User: The target is rhodocoxin, from Pseudomonadota: MPGVTVILREGEAVAVEAEIGVSMMEAIRNAGIDEVVALCGGSCSCATCHVFVEEGAEALPEMGADEADMLECSLYRQPNSRLSCQLPVTAATAGLVVRIAPEE

The starting nanobody, numbered sequentially rather than by an antibody scheme: EVQLVESGGGLVQPGGSLTLSCAASGFTFRIIEDAWYRQAPGKKRELVAGIFSSGSILYDDSVKGRFTISRDNAKNSVYLQMNSLRAEDTAVYYCARLIRLPSGRAEFVWGQGTLVTVSS

Predicted complex (target, then binder):
Amino acid sequence: MPGVTVILREGEAVAVEAEIGVSMMEAIRNAGIDEVVALCGGSCSCATCHVFVEEGAEALPEMGADEADMLECSLYRQPNSRLSCQLPVTAATAGLVVRIAPEE
Amino acid sequence: EVQLVESGGGLVQPGGSLTLSCAASGFTFRIIEDAWYRQAPGKKRELVAGIFSSGSILYDDSVKGRFTISRDNAKNSVYLQMNSLRAEDTAVYYCARLIRLPSGRAEFVWGQGTLVTVSS
């Protein structure tokens, strides 16, 4: 299982062993990290799964139009913003570092 | 024996300025991020500003335009310039460094904190 680092809002860096085939949002929630709320259940209709990708972006798919639209409305949008529900866990995502965005 | 040591905290009036410094030593690991966090009494610790190894910078919305993070690699130091200080900026400020260990794990190293009090 590829290991991913998730930085919590208080600054804790948590190592998450993620199952290939789930979304990064699911992996984070399955690890018991409730700072990612996922109000829309990963349908890309909200930004509650917003993360900043600090390392490993080259292993991630290009941002889709729905994801970009949701992020343009966020107060915290940065060039490295992604919606974790749109980020698949693969073997290539080992070593990925993401930071959970502030609560909107 | 990795170490981060903050300095520059103190008492300042509203509208004033302070510069916080963070001296890093003993690091031989790859650095992912240098950051400042703060914790006000009775509140959870929160990110203030981060500077990535790429040079990219992230600020909390409440400090944008007032605070500036910078890094001097030659002095192995990270700074936080705080201008237009407000009472709500009163907190203990922590320097933190995210490193990549040989195991592949990423981990924060924390300083001890420096107190900033903004009061008339």
């Amino acid at each position: 299982m590829p290991g991913v680092t998730v930085i919590l809002r208080e600054g804790e860096a948590v190592a998450v062993e993620a199952e290939i085939g789930v979304s990064m949002m699911e992996a984070i929630r399955n690890a018991g990290i409730d700072e990612v709320v996922a109000l829309c259940g990963g349908s890309c209709s909200c930004a509650t799964c917003h993360v900043f990708v600090e390392e490993g972006a080259e292993a991630l798919p290009e941002m889709g139009a729905d994801e970009a639209d949701m992020l343009e409305c966020s107060l915290y949008r940065q060039p490295n913003s992604r919606l974790s529900c749109q980020l698949p866990v693969t073997a290539a995502t080992a070593g990925l570092v993401v930071r959970i965005a502030p609560e909107e | 024996e990795v170490q981060l040591v903050e300095s520059g905290g103190g008492l300042v009036q509203p509208g004033g300025s302070l510069t916080l410094s963070c001296a890093a030593s003993g690091f031989t690991f790859r650095i992912i991020e240098d950051a400042w966090y703060r914790q006000a009494p009775g509140k959870k610790r929160e990110l203030v500003a981060g500077i990535f190894s790429s040079g990219s910078i992230l600020y909390d919305d409440s400090v944008k335009g007032r605070f500036t993070i910078s890094r001097d690699n030659a002095k192995n130091s990270v700074y936080l310039q705080m201008n237009s200080l407000r009472a709500e900026d009163t907190a203990v400020y922590y320097c933190a460094r995210l490193i990549r260990l040989p195991s592949g794990r990423a981990e924060f190293v924390w300083g001890q904190g420096t107190l900033v009090t903004v009061s008339s």

Expert: Every structure and binding outcome discussed here is a computed prediction, not a measurement.

User: The first mutant combines R30K and I32N in CDR1, F52Y in CDR2 and R100E in CDR3. Both arginines form salt bridges with target E55, which I32 also touches. R100 hydrogen-bonds to the target's G95 backbone, and F52 rests on target E54 and N80. True or false: these changes strengthen predicted binding.

Expert: False; it gets far weaker, and no reliable pose emerges. R100E probably brings repulsion from target E55, but four simultaneous changes leave the cause uncertain.

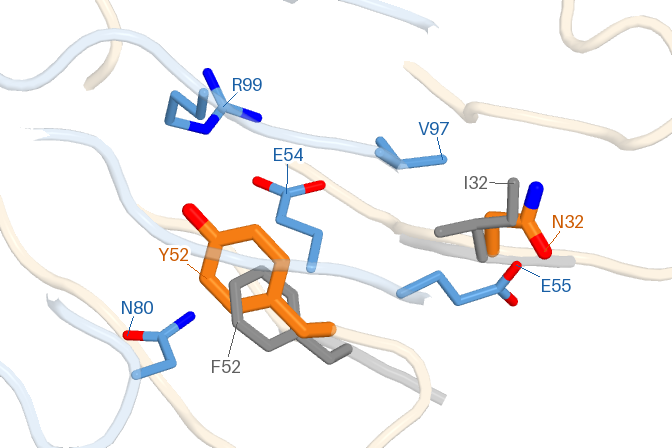
F52Y and I32N overlaid on the earlier pose near target E54, E55 and N80, with old side chains gray, new ones orange and target residues blue. Each close-up shows one of several predicted models, with close polar atoms joined by dashes; the text goes by what most predictions agree on, which may be fewer bonds.

User: L98, in CDR3, sits against target I7. Judge the L98F mutant: does predicted binding drop?

Expert: Yes, it drops sharply. The ring reaches target I7 and A13, but binder L47 loses target R99 and binder A106 loses target T5. With binder F108 already on that patch, another ring may crowd the interface.

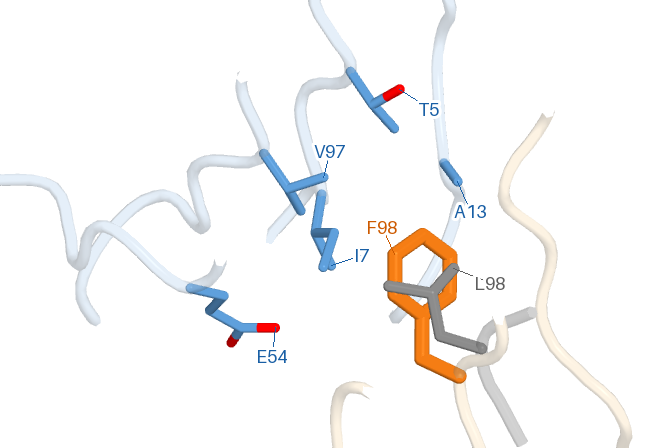
L98F beside target T5, I7 and A13.

User: R30 pairs with target E55, and L98 touches target I7. Is predicted binding worse or better with R30K and L98H?

Expert: Much worse, with no dependable placement of the binder. Histidine may be too polar for that spot, though the lysine could also contribute.

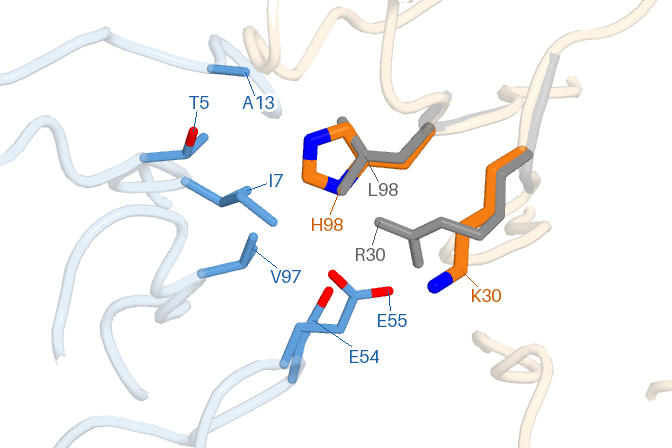
L98H and R30K overlaid on the earlier pose, near target I7 and E55.

User: Binder F52 lies against target E54 and N80. Before I put F52R on the order sheet, is it expected to hurt binding?

Expert: Yes, predicted binding suffers badly, and the pose becomes uncertain. Arginine could in principle pair with target E54, so the loss suggests that the ring's fit matters more here than a complementary charge.

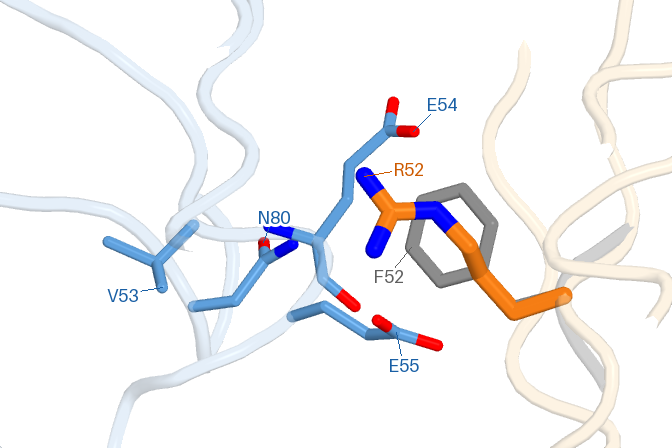
F52R overlaid on the earlier pose, near target E54 and N80.

User: R30 and R100 pair with target E55, CDR2's L58 contacts target F52 and Q78, and CDR3's R105 grazes target A15. Give me a call on R30F, L58I, R100S and R105G together: keep, cut, or indifferent?

Expert: Cut; predicted binding worsens greatly, without a trustworthy pose. Removing both salt bridges to target E55 is a plausible cause, although no change is isolated.

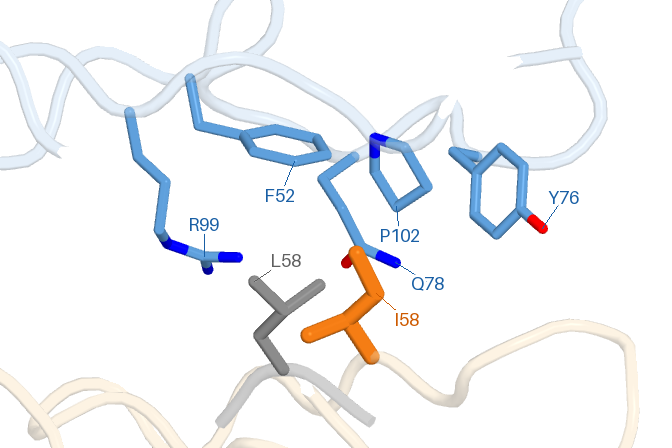
L58I near target F52, Q78 and R99.

User: R30 and I32 both meet target E55, one by charge and one by packing. Up, down, or flat: predicted binding after R30N and I32R?

Expert: Far down, and the binder finds no convincing position. An arginine at 32 apparently cannot stand in for the original pair. The starting design remains the running best.

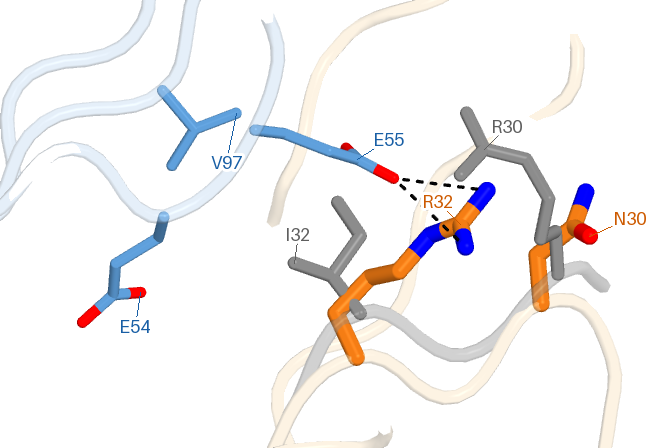
I32R and R30N near target E54, E55 and V97.

User: R105 only brushes target A15. True or false: R105L strengthens predicted binding.

Expert: True, it improves, and this becomes the running best. Leucine settles against target G3, V4 and A15. Binder A106 gains a backbone hydrogen bond to target T5, while binder F108 loses target A13. A nonpolar side chain probably suits these small, nonpolar strand residues and lets CDR3 lie closer.

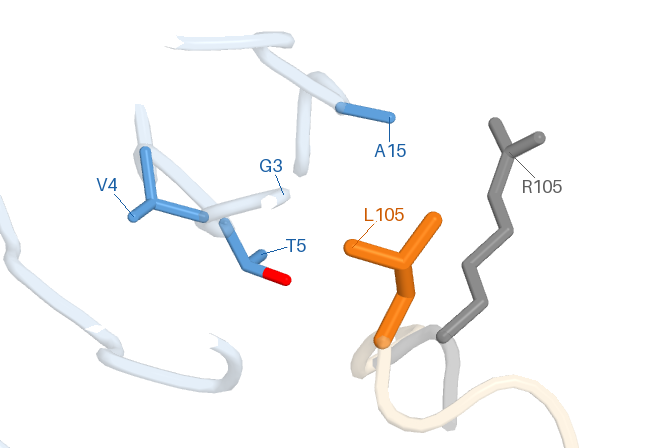
R105L beside target G3, V4, T5 and A15.

User: L105 now covers that patch, while R100 holds target E55 and the G95 backbone. Judge the mutant with R100E and L105T: does predicted binding drop?

Expert: Yes, steeply. E100 puts a negative charge beside target E55, T105 makes no lasting contact, and binder A106 loses its hydrogen bond to target T5. Repulsion and lost packing probably both contribute.

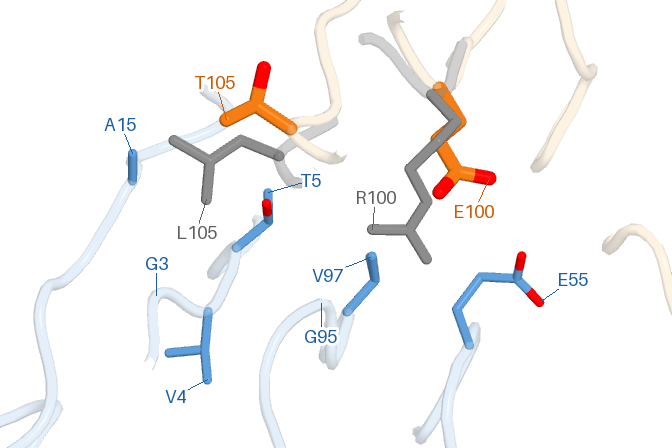
L105T and R100E with target V4, A15, E55 and G95.

User: In the running best, L58 touches target Q78, and L105 touches target G3, V4 and A15. Is predicted binding worse or better with L58R and L105R?

Expert: Far worse. R58 forms a salt bridge with target E54 but approaches the positive target R99. R105 retains only target A15, and binder Y37 loses target E10. Giving up the helpful leucine at 105 likely explains part of the decline.

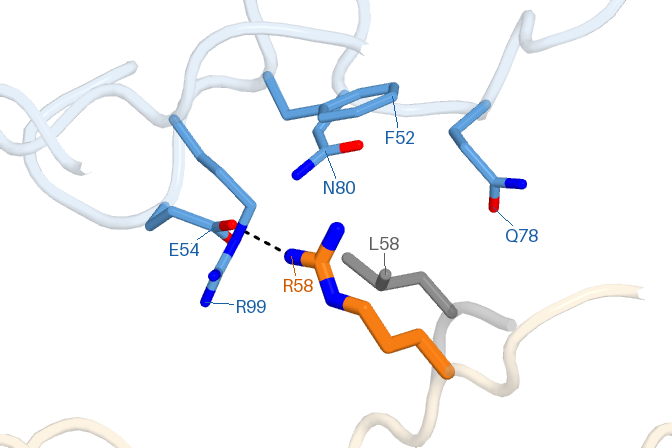
L58R among target E54, Q78 and R99.

User: Next come F52Y, L58E and, in CDR3, G104N and F108S. On the target, the old residues respectively touch E54, touch Q78, skim G95, and cover I7 and G11. Before I order this mutant, is it expected to hurt binding?

Expert: No, it is predicted to help, and all four changes join the running best. Y52 keeps its contact with target E54 and adds a hydrogen bond to it, while S108 hydrogen-bonds to the target's G11 backbone. E58 only grazes target Q78, as N104 does target A94 and G95. Binder R45 gains packing against target E10, and binder L47 loses target R99. The new hydroxyl groups may explain the gain, but neither is tested alone.

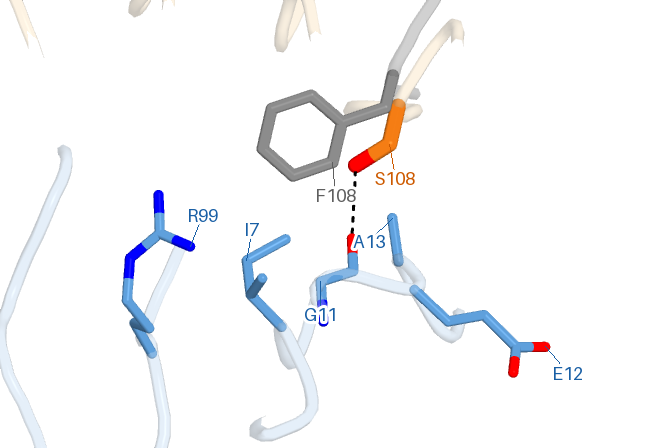
F108S beside target I7, G11 and A13.

User: CDR1's E33 pairs with target R99 but lies near the negative target E54. In CDR3, A106 touches and hydrogen-bonds to target T5, E107 brushes target A13, and S108 bonds to target G11. What is your call on E33Q, A106Y, E107V and S108E: keep, cut, or indifferent?

Expert: Cut; predicted binding is far poorer, and no pose is reliable. Larger side chains at 106 and 108 may push CDR3 off the target's strands, and the lost charge at 33 could matter too.

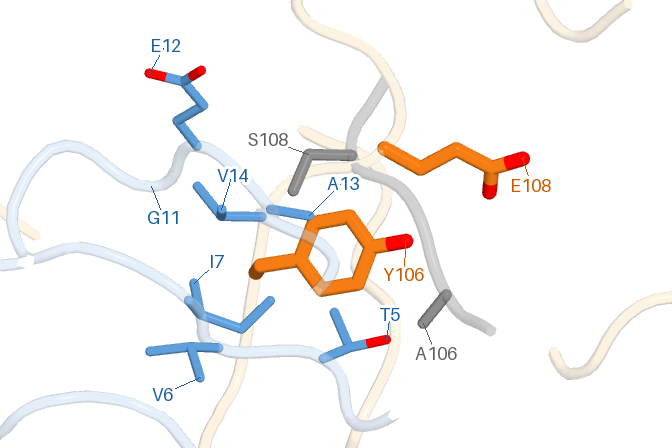
A106Y and S108E overlaid on the earlier pose, near target T5, I7 and G11.

User: E33 sits by target R99 and E54, while the binder's own I99, in CDR3, has no stable target contact. Up, down, or flat: predicted binding after E33K and I99E?

Expert: Down, by a lot. The binder shifts, with K33 hydrogen-bonding to the target's G11 backbone and E99 still unengaged. Binder I32 trades target E55 for V97, and binder Y37 loses target E10 and R99. The new contacts apparently fail to repay those lost.

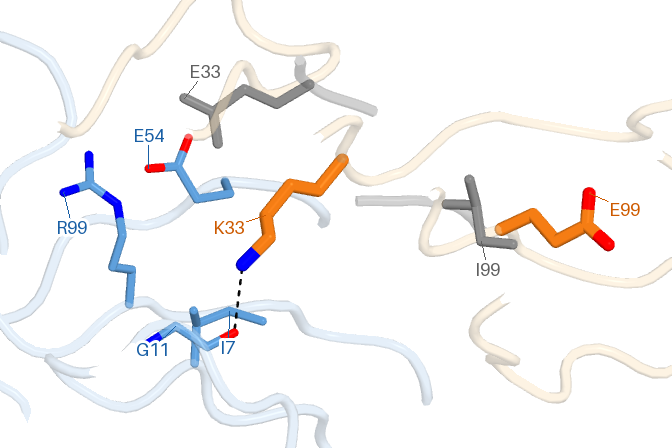
E33K and I99E with target G11, E54 and R99.

User: I32 touches target E55, E33 pairs with target R99, and Y52 and S108 hydrogen-bond to target E54 and G11 respectively. True or false: I32K, E33S, Y52S and S108M together strengthen predicted binding.

Expert: False; it weakens greatly. The pose is too uncertain to read contacts from, though removing a ring, a salt bridge and hydrogen bonds together plausibly strips away too much support.

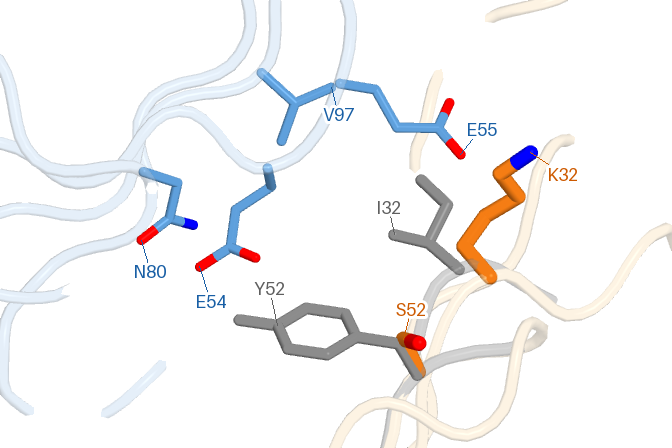
I32K and Y52S overlaid on the earlier pose, near target E54, E55 and N80.

User: Judge E33K alone, replacing the glutamate that pairs with target R99 beside target E54: does predicted binding drop?

Expert: Yes, heavily. The binder shifts again, K33 reaches the target's G11 backbone, and binder I32 leaves target E55 for V97. So I99E is not needed for the damage. In this setting, reversing the charge at 33 seems enough to unsettle the pose.

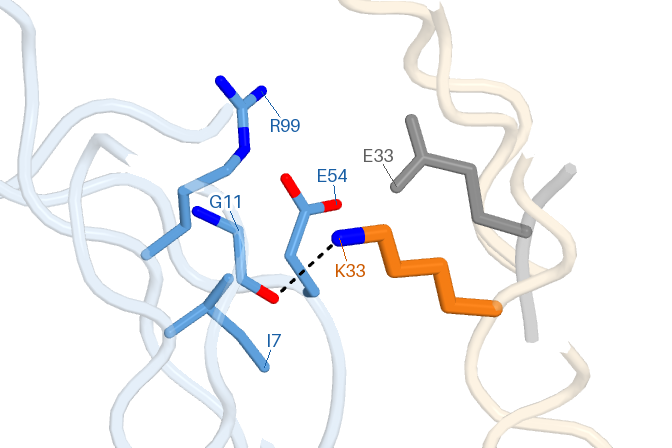
E33K with target I7, G11, E54 and R99.

User: Binder S54, in CDR2, makes no lasting target contact, and E33 still pairs with target R99. Is predicted binding worse or better with E33K and S54D?

Expert: Better, and both changes enter the running best. K33 now forms a salt bridge with target E54, despite lying near target R99. Binder Y52 gains a hydrogen bond to target N80, and binder E58 gains one to target Q78 while nearing target E54. Binder Y37 loses its bond to target R99.

Comparison with E33K alone shows that S54D makes the difference, yet D54 has no steady partner on the target, so its contacts don't explain why. It might balance the lysine's charge or help orient it.

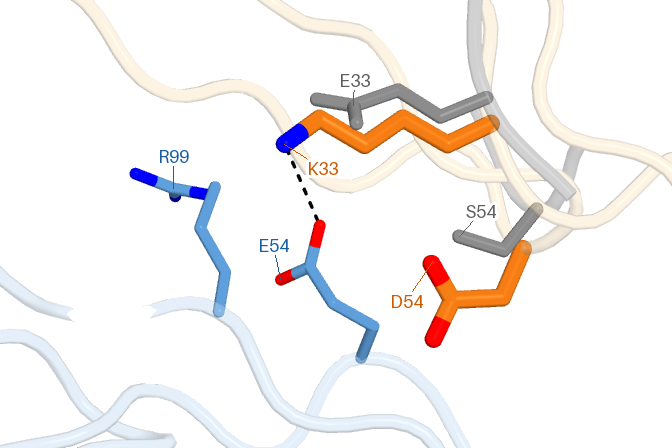
E33K and S54D with target E54 and R99.

User: S108 hydrogen-bonds to the target's G11 backbone. Before S108V goes on the order sheet, does it hurt predicted binding?

Expert: No, it's essentially neutral, and the running best keeps serine. Valine lightly touches target I7, G11 and A13. Either those contacts offset the missing hydrogen bond, or that bond may be worth little.

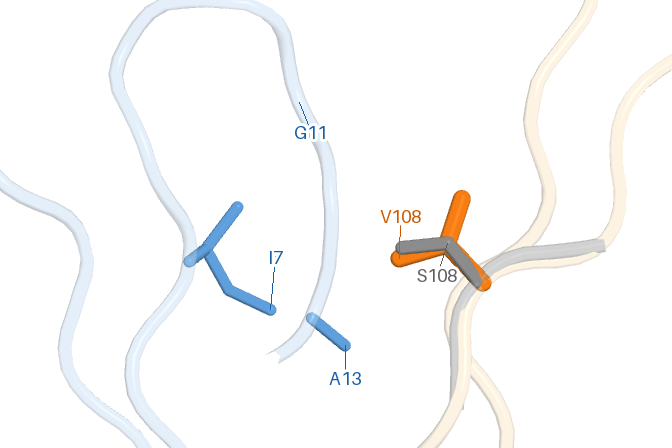
S108V beside target I7, G11 and A13.

User: K33 pairs with target E54, close to target R99. Give me a call on K33M: keep, cut, or indifferent?

Expert: Cut; predicted binding worsens. Methionine only skims those two residues, and binder R45 loses a backbone hydrogen bond to target E10. Here the lysine's salt bridge appears to outweigh its repulsion from target R99.

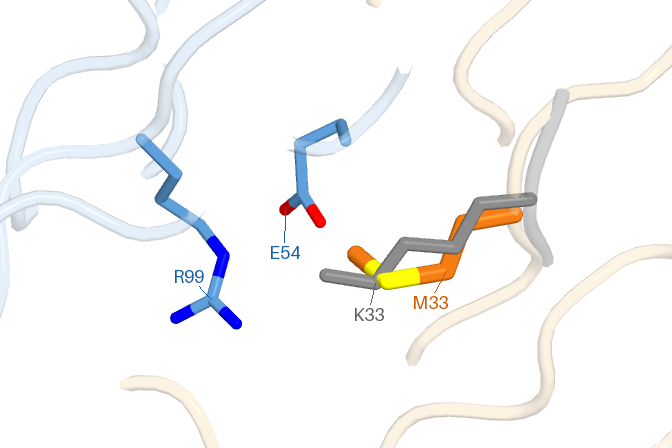
K33M beside target E54 and R99.

User: L98 now makes only glancing contact with target I7, E54 and V97. Up, down, or flat: predicted binding after L98Y?

Expert: Flat, so leucine stays. Tyrosine lies against target I7, G11 and A13 and hydrogen-bonds to the G11 backbone, while binder S108 switches its bond to target A13. Binder Y52 loses its bond to target N80, and binder A106 loses target V97, so gains and losses seem to cancel. The small S108 may leave room for a ring that the L98F mutant could not accommodate.

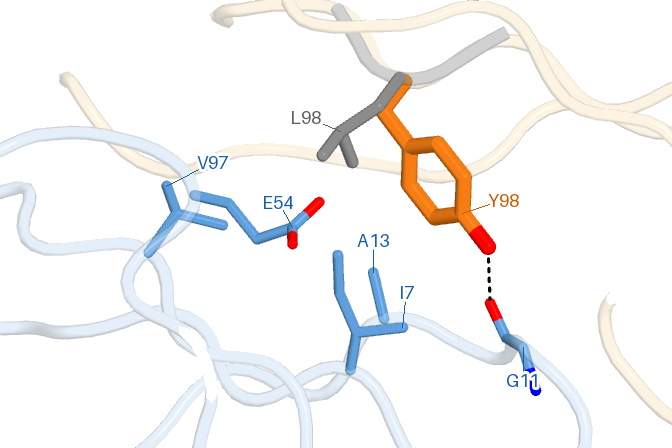
L98Y beside target I7, G11 and A13.

User: Which design is best overall, and what does this target want from a binder?

Expert: The best carries E33K, F52Y, S54D, L58E, G104N, R105L and F108S. It is predicted to bind far better than the start, with a confidently modelled interface.

Its sequence is: EVQLVESGGGLVQPGGSLTLSCAASGFTFRIIKDAWYRQAPGKKRELVAGIYSDGSIEYDDSVKGRFTISRDNAKNSVYLQMNSLRAEDTAVYYCARLIRLPSNLAESVWGQGTLVTVSS

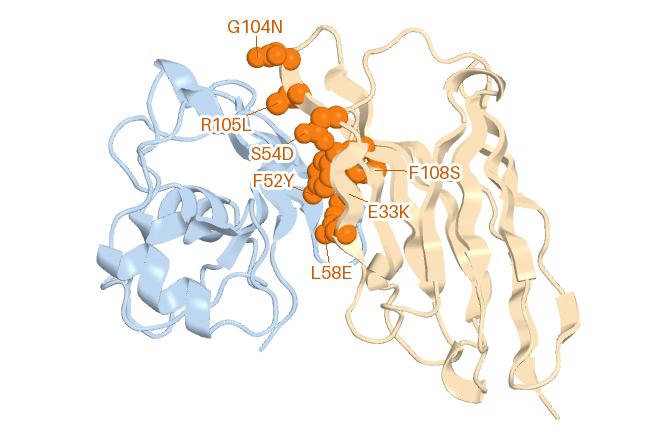
The whole final complex, with the target pale blue, the binder pale orange and side chains that differ from the start as orange spheres.

The predictions favor positive side chains at particular sites facing the target's acidic pair: R30 and R100 for target E55, and K33, accompanied by binder D54, for target E54. Beside them they favor nonpolar I32 and an aromatic ring at 52, where tyrosine also bonds to target E54 and N80. Binder E58 meets target Q78 and pairs with target R99.

Along the target's strands, they favor leucine at 105 against target G3, V4 and A15, with the backbone of binder A106 bonded to target T5. Serine and valine serve about equally at 108. The binder's framework residues Y37, K44, R45 and W110 hold target E10 and G11, though no mutant tests them.

The predictions argue against an acid at 100, arginine at 52 or 105, a ring at 98 alongside F108, lysine at 33 without D54, and bulk at 106. The warnings at 100 and 106 are less certain, because they come only from mutants with several changes.